# Editing an antibody Fv against a HigB family toxin

The target, a type II toxin-antitoxin system HigB family toxin from Bacteroidota: MNNIVSLKTLKEHWQRSGRDDSEEQLKAWYHEAKKATWQNPNEVETQYKNASIVGDNRIVFNICGNKYRLVVKVNYKAQWIFIRFVGTHKEYDKIDVTTI

The starting Fv: VH: DVQLQESGPSLVKPSQTLSLTCSVTGDSEDGDRWSWIRKFPGNRLEYMGYVTYGGRTHYNPSLKSRISITRDTSKNQYYLDLNSVTTEDTATYYCANLIRFYWGQGTLVTVSA VL: DIVLTQSPATLSVTPGNSVSLSCRASQSIDWNLHWYQQKSHESPRLLIKAASSRMSGIPSRFSGSGSGTDFTLSINSVETEDFGMYFCQQIQNRHRTFGGGTKLEIK

A model of the two together, with the target as the first chain:
């Protein structure tokens, strides 16, 4: 099982005005990721075909189709997942995913 | 289906600025980063840097004083400027998206007096 | 800077035989390594992402292994279309360094 830092970050996103449509899929992602035993990025991609492997153990997930992006950093050995970004596609366009 | 095409001069004189354009067509997702890579005559590849859709950049430290990578999002074009070129800058230049793995065909630029 | 050392520089092989290409990183990069093939007059073609994930459309005779600092690209039963340059690329940081390459040529 993974330790995820943190559910609060996801809650803050879906509680923002106009973002409540992300709640169901972010919760589903959280519960699935928490139960997962990913040993490497390829196992993540097996479970999430549209996930992007972007370097420095960062994975980008699509939430609500193309509407939202979730960026995490995974420590596979320790089984920790650090949420680095969650936001709209337009907000994602403005970040550097490899450093955030 | 995304296509990338490099364009610009094939011959540049020493001390001038090498300027190339990467034109992106097809269905691309915003938020990608667009890289420039060059291949020297000895088949060595060098990563030059990138620009994001939002304008954030990263440059190879060995080129940092001479390189500028910019974009025009309204034209979906990405630009490489390399100042003060020498004959050692002769290479095939590629633009690429290294997250979604699209590469241009490459354009040979020769730096010669 | 993360340095990638590929060996050997040139590998001569008879079609039908199997080969292994080495890429060694100067520091741990976990699984953050891509393998590319580049044939003459072509753009680089991604074969393996994240050390071991073969791209769609890449023949199963190509496989990648390793993590940390030592990585291997294996080609079982080399075919004539496989000759060309092979590059590893680290994606640990935003300066996506390439290795020096291995030339795979007919013996």
């Amino acid at each position: 099982m993974n330790n995820i830092v943190s559910l609060k970050t996801l809650k803050e996103h879906w509680q923002r005005s106009g973002r409540d449509d992300s709640e169901e899929q972010l919760k589903a992602w959280y519960h699935e990721a928490k139960k997962a035993t990913w040993q490497n990025p390829n196992e993540v991609e097996t479970q999430y075909k549209n996930a992007s492997i972007v370097g420095d153990n960062r994975i980008v997930f699509n939430i609500c189709g193309n509407k939202y992006r979730l960026v995490v950093k995974v420590n596979y050995k320790a089984q920790w997942i650090f949420i680095r970004f969650v936001g709209t596609h337009k907000e994602y366009d403005k970040i550097d995913v490899t450093t955030i | 289906d995304v296509q990338l095409q490099e364009s610009g001069p094939s011959l540049v004189k020493p001390s001038q600025t090498l300027s190339l354009t990467c034109s992106v067509t097809g269905d691309s997702e915003d938020g990608d980063r667009w890289s420039w890579i060059r291949k020297f005559p000895g088949n060595r590849l060098e990563y030059m840097g990138y620009v994001t859709y939002g304008g954030r950049t990263h440059y190879n430290p060995s080129l940092k004083s001479r390189i500028s990578i910019t974009r025009d999002t309204s034209k979906n074009q990405y630009y490489l400027d390399l100042n003060s070129v020498t004959t050692e800058d002769t290479a095939t230049y590629y633009c690429a998206n290294l997250i979604r793995f699209y590469w241009g065909q490459g354009t040979l630029v020769t730096v010669s007096a | 800077d993360i340095v990638l050392t590929q060996s050997p520089a040139t590998l001569s092989v008879t079609p039908g035989n199997s080969v292994s290409l080495s890429c060694r990183a100067s520091q741990s990069i976990d699984w953050n390594l891509h393998w590319y093939q580049q044939k003459s007059h072509e753009s680089p073609r991604l074969l393996i992402k994240a050390a071991s994930s073969r791209m769609s459309g890449i023949p199963s005779r190509f496989s990648g292994s390793g993590s940390g600092t030592d990585f291997t690209l294996s080609i079982n039963s080399v075919e004539t279309e496989d000759f060309g340059m092979y590059f590893c690329q680290q994606i640990q940081n935003r300066h996506r360094t390439f290795g020096g390459g291995t030339k795979l040529e007919i013996k």

The site spans target residues Q39–N42 and E45, the strand and loop from S52 to N57, and a C-terminal stretch between H89 and T99. Numbering is sequential along each chain, and binder residues are marked VH or VL. All structures and outcomes here are computed, so real binding may differ. Each variant is compared with the template, the best design so far.

## VH R33K and R100Y

This pair ranks lower than the starting template. VH R33 in CDR-H1 forms a salt bridge with target D96, while VH R100 in CDR-H3 sits near a like charge, target R69. The variant cannot be placed reliably. Lysine may replace arginine's forked guanidinium poorly, though the tyrosine could also be responsible.

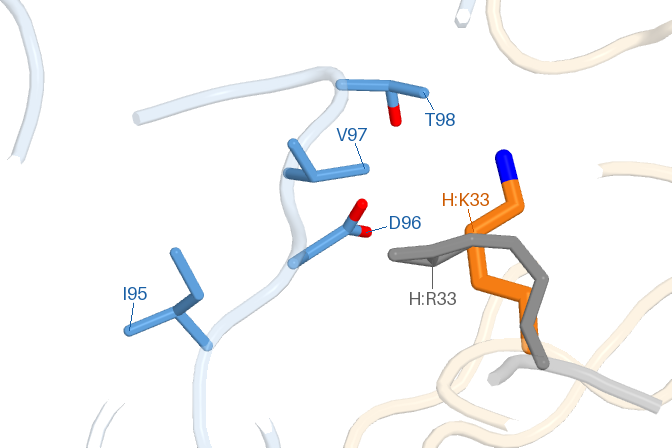
VH R33K near target D96 and T98, with the old side chain gray, the new one orange and target residues blue. The close-ups each come from a single predicted structure, whose polar contacts are dashed; the discussion ignores those that don't recur across predictions.

## VL N32Y and Q92S

Together these edits are predicted to weaken binding. VL N32 in CDR-L1 hydrogen-bonds to target N57 and the D56 backbone, and VL Q92 in CDR-L3 pairs backbones with D56. The new binding mode is uncertain. Serine keeps the backbone groups, so a bulky ring replacing the small amide is the likelier cause.

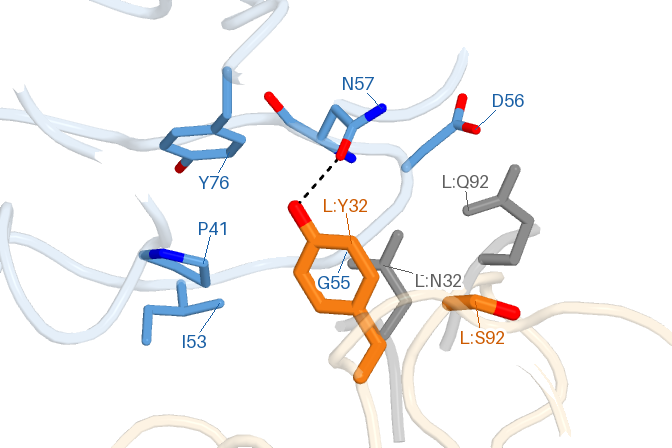
VL N32Y and Q92S beside target G55, D56 and N57.

## VL W31V

The variant ranks far lower. VL W31 in CDR-L1 lies against target N40, P41 and Y76, and with valine the complex has no dependable geometry. Aromatic rings stack well on proline, and a short, branched side chain probably cannot cover this patch.

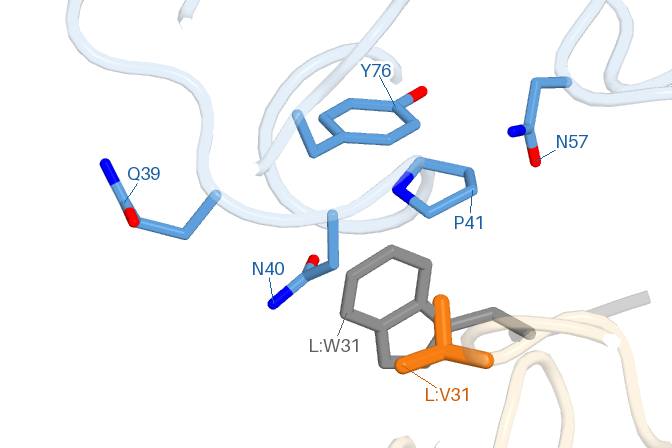
VL W31V at target N40, P41 and Y76.

## VL I91V and R96F

Predicted binding weakens sharply with these CDR-L3 edits. VL I91 rests on target G55 and shares a backbone hydrogen bond with D56, while VL R96 donates one to the V54 backbone. No clear arrangement emerges afterward. Valine offers less packing and phenylalanine has no side-chain donor, so either could matter.

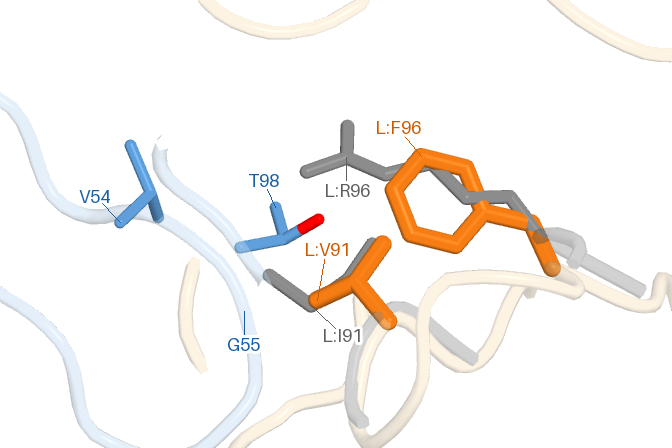
VL I91V and R96F next to target V54 and G55.

## VH G54L

Leucine at this CDR-H2 position ranks lower. The glycine only grazes target D93 and K94, and the variant's placement is unresolved. The loop may need glycine's flexibility, or there may be no room for leucine.

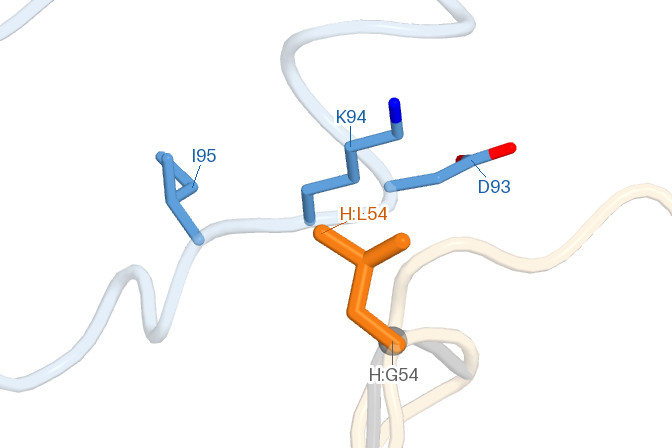
VH G54L near target D93 and K94, with the variant overlaid on the template's pose.

## VH Y53V and VL D30N

Binding is predicted to weaken. In the template, VH Y53 in CDR-H2 leans on target D93, and VL D30 in CDR-L1 hydrogen-bonds to target N57. One edit removes a ring and the other a charge. With no trustworthy structure for the variant, their effects cannot be separated.

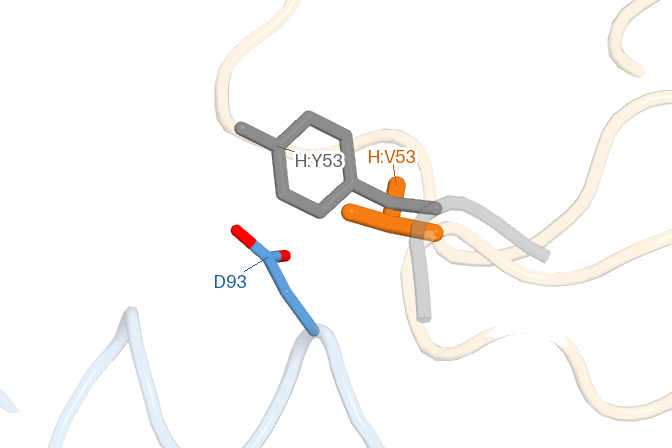
VH Y53V beside target D93.

## VH D30T and Y53W

This variant ranks about level with the template, which stays. VH D30 in CDR-H1 brushes target H89, and threonine brushes D93 too. Tryptophan at VH 53 extends the packing from target D93 to K94, but the added contact brings no evident gain.

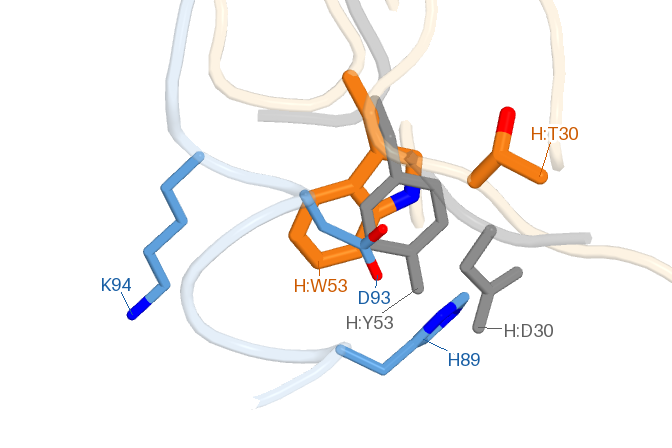
VH Y53W and D30T near target H89, D93 and K94.

## VH G31E and VL R94K

These two send the design far down the ranking. VH G31 in CDR-H1 lightly touches target D93, and VL R94 in CDR-L3 lies along target T99. The variant docks without confidence. Glutamate could crowd or repel D93, and lysine lacks arginine's flat packing surface.

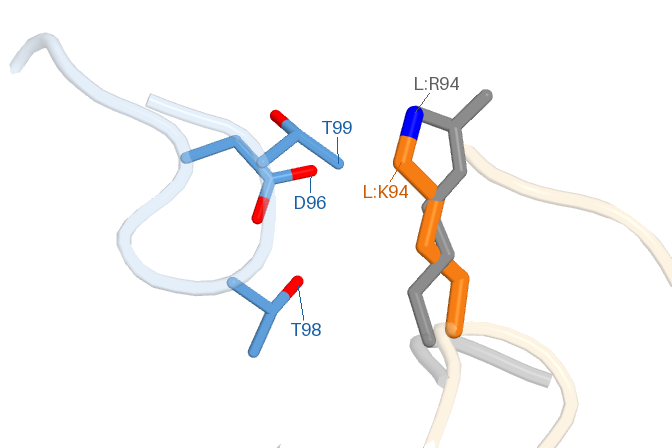
VL R94K near target D96, T98 and T99.

## VH G31L

Alone, this edit is predicted to weaken binding greatly. The glycine's faint contact with target D93 gives way to an ill-defined complex. Both variants that replace it fare badly, which suggests a limit on space or loop shape beyond any effect of charge.

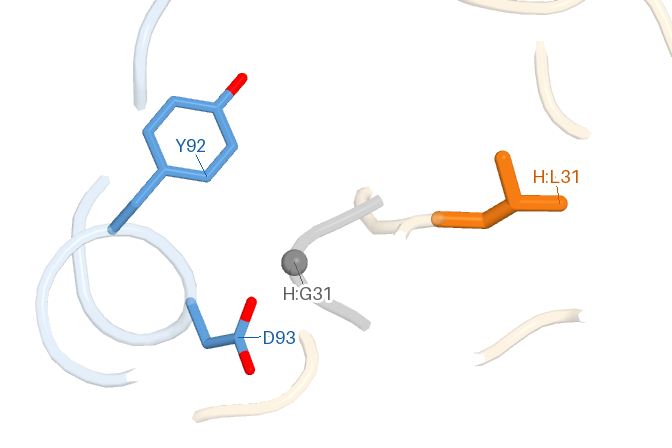
VH G31L near target Y92 and D93, with the variant superimposed on the template's pose.

## VL S53G

This edit is predicted to strengthen binding, and the variant becomes the template. VL S53 in CDR-L2 hydrogen-bonds to target N42, whereas glycine hardly reaches it. Losing that bond does not explain the gain, though glycine may let the loop settle more comfortably.

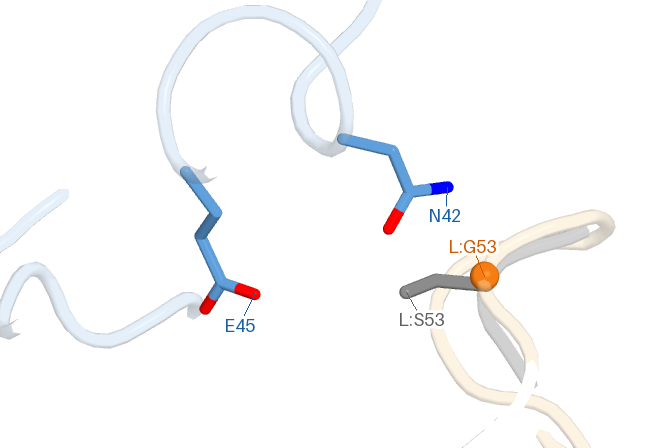
VL S53G beside target N42 and E45.

## VH T52N and VL Q92R

The ranking hardly moves, so neither edit is kept. In CDR-H2, VH 52 trades packing on target D96 for a hydrogen bond to the I95 backbone. VL Q92, only skimming target D56 in this template, becomes an arginine that forms a salt bridge with it but approaches the positive target K73. VH E29 also loses its backbone hydrogen bond to target H89. Gains and losses may cancel.

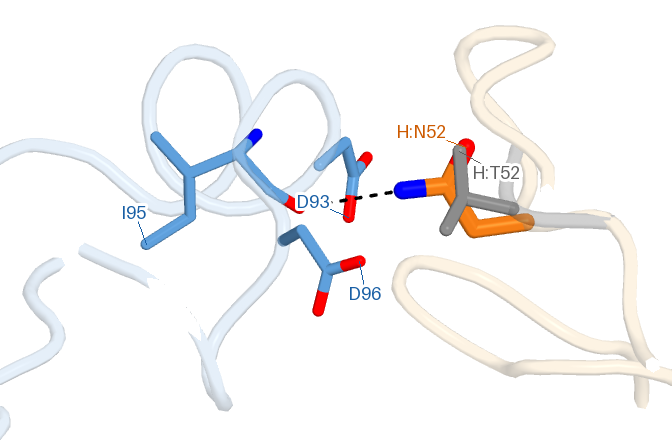
VH T52N near target D93, I95 and D96.

## VH E29K and Y53V

The pair ranks higher and is carried forward. VH 29 in CDR-H1 keeps its backbone hydrogen bond to target H89, while valine at VH 53 has less contact with D93 than tyrosine does. VH R100 no longer sits close to target R69. That relief may help, as may added positive charge facing an acidic region, but neither edit is isolated.

Since valine is acceptable here, VL D30N becomes the stronger suspect in the earlier pairing, although the backgrounds differ.

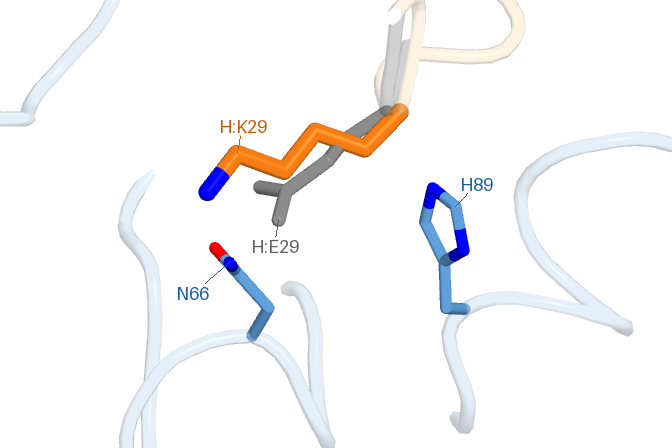
VH E29K near target N66 and H89.

## VL W31Y and N93S

Predicted binding strengthens, and both edits join the template. Tyrosine at VL 31 still covers target N40 and P41 but gives up Y76. VL 93 in CDR-L3 has no lasting target contact before or after. The contacts do not explain the gain, but set against valine, the result suggests that a ring over P41 matters more than reaching Y76.

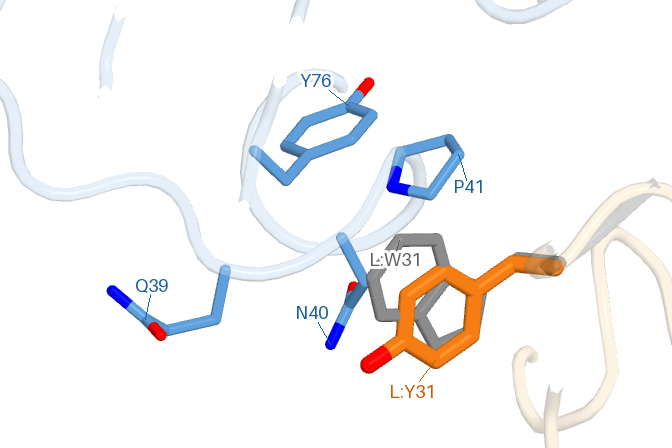
VL W31Y at target N40, P41 and Y76.

## VH S28T and V53R

Predicted binding is essentially unchanged, and so is the template. VH 28 in CDR-H1 makes no stable target contact as either residue. VH V53 packs against target D93 in this template, and arginine adds a salt bridge to that packing. The cost of shedding water may offset the new ion pair.

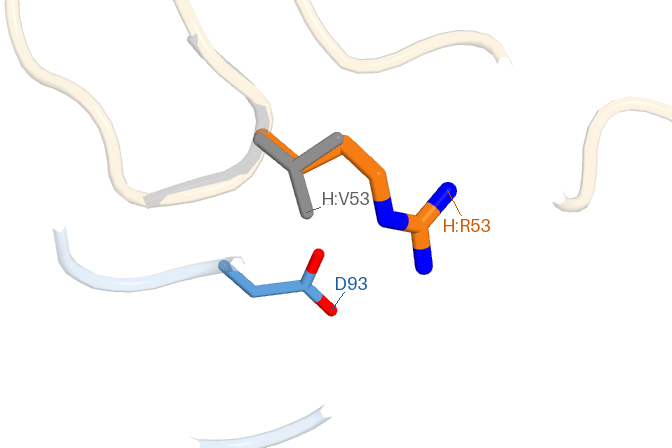
VH V53R beside target D93.

## VH W34F and V53R

This combination ranks about the same and is not adopted. Neither ring at VH 34 in CDR-H1 steadily engages the target. VH R53 again adds a salt bridge to target D93, and seeing it twice without a gain suggests it is worth little.

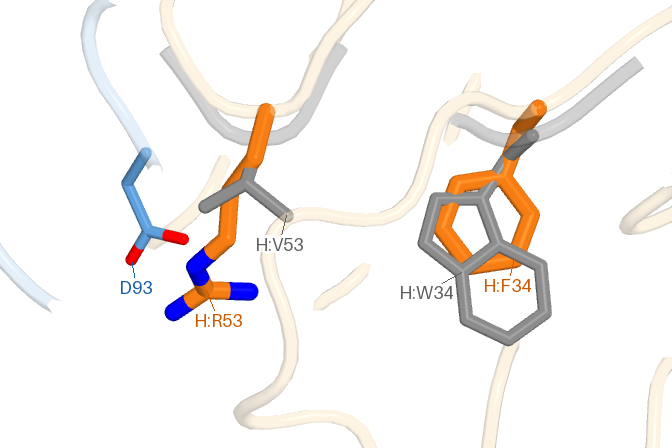
VH V53R and W34F, with target D93.

## VL K49H and A50R

The variant falls far below the template. Framework residue VL K49 forms a salt bridge with target E45, and VL A50 in CDR-L2 nestles against target P41. Both make backbone hydrogen bonds with target N42. No convincing complex is predicted after the edits. Histidine, shorter and mostly neutral, probably loses the salt bridge, while arginine may not fit alanine's space.

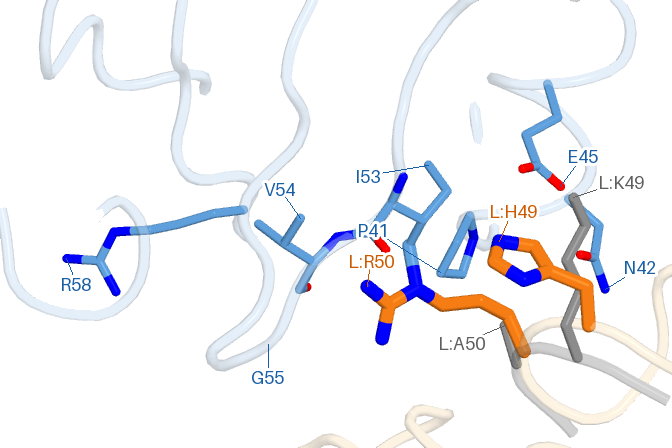
VL A50R and K49H near target P41, N42, E45 and I53.

## The resulting design

The best design carries VH E29K and Y53V with VL W31Y, S53G and N93S. It ranks far higher than the start, with moderate confidence in its predicted interface.

Its sequence: VH: DVQLQESGPSLVKPSQTLSLTCSVTGDSKDGDRWSWIRKFPGNRLEYMGYVTVGGRTHYNPSLKSRISITRDTSKNQYYLDLNSVTTEDTATYYCANLIRFYWGQGTLVTVSA VL: DIVLTQSPATLSVTPGNSVSLSCRASQSIDYNLHWYQQKSHESPRLLIKAASGRMSGIPSRFSGSGSGTDFTLSINSVETEDFGMYFCQQIQSRHRTFGGGTKLEIK

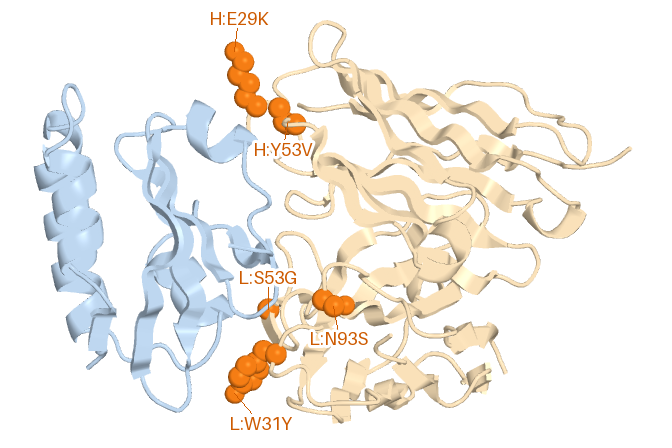
The final complex, with the target pale blue, the binder pale orange and side chains that differ from the start as orange spheres.

## What this target wants from a binder

Around target N40–E45, the predictions favor an aromatic ring at VL 31 and glycine over serine at VL 53. They also favor keeping the small VL A50 against target P41 and the positive VL K49 opposite E45, with VL S52 hydrogen-bonding to N42.

Along target V54–N57, the favored design pairs the polar VL D30 and N32 with N57, and VL Q92 with D56. Hydrophobic VL I91 and VH I99 pack on the strand, and VL R96 bonds to its backbone. Evidence for individual residues is limited here, since those edited were changed in pairs.

At the target's C-terminal stretch, VH Y50, T52 and R56 surround D96, and VL R94 lies on T98 and T99. The predictions favor leaving the glycines at VH 31 and 54, whereas VH 53 appears to accept aromatic, branched or charged side chains.

The edits to avoid are those that add bulk at these glycines or remove the ring over target P41. Extra salt bridges to target D56 or D93 bring no predicted advantage in the variants tried.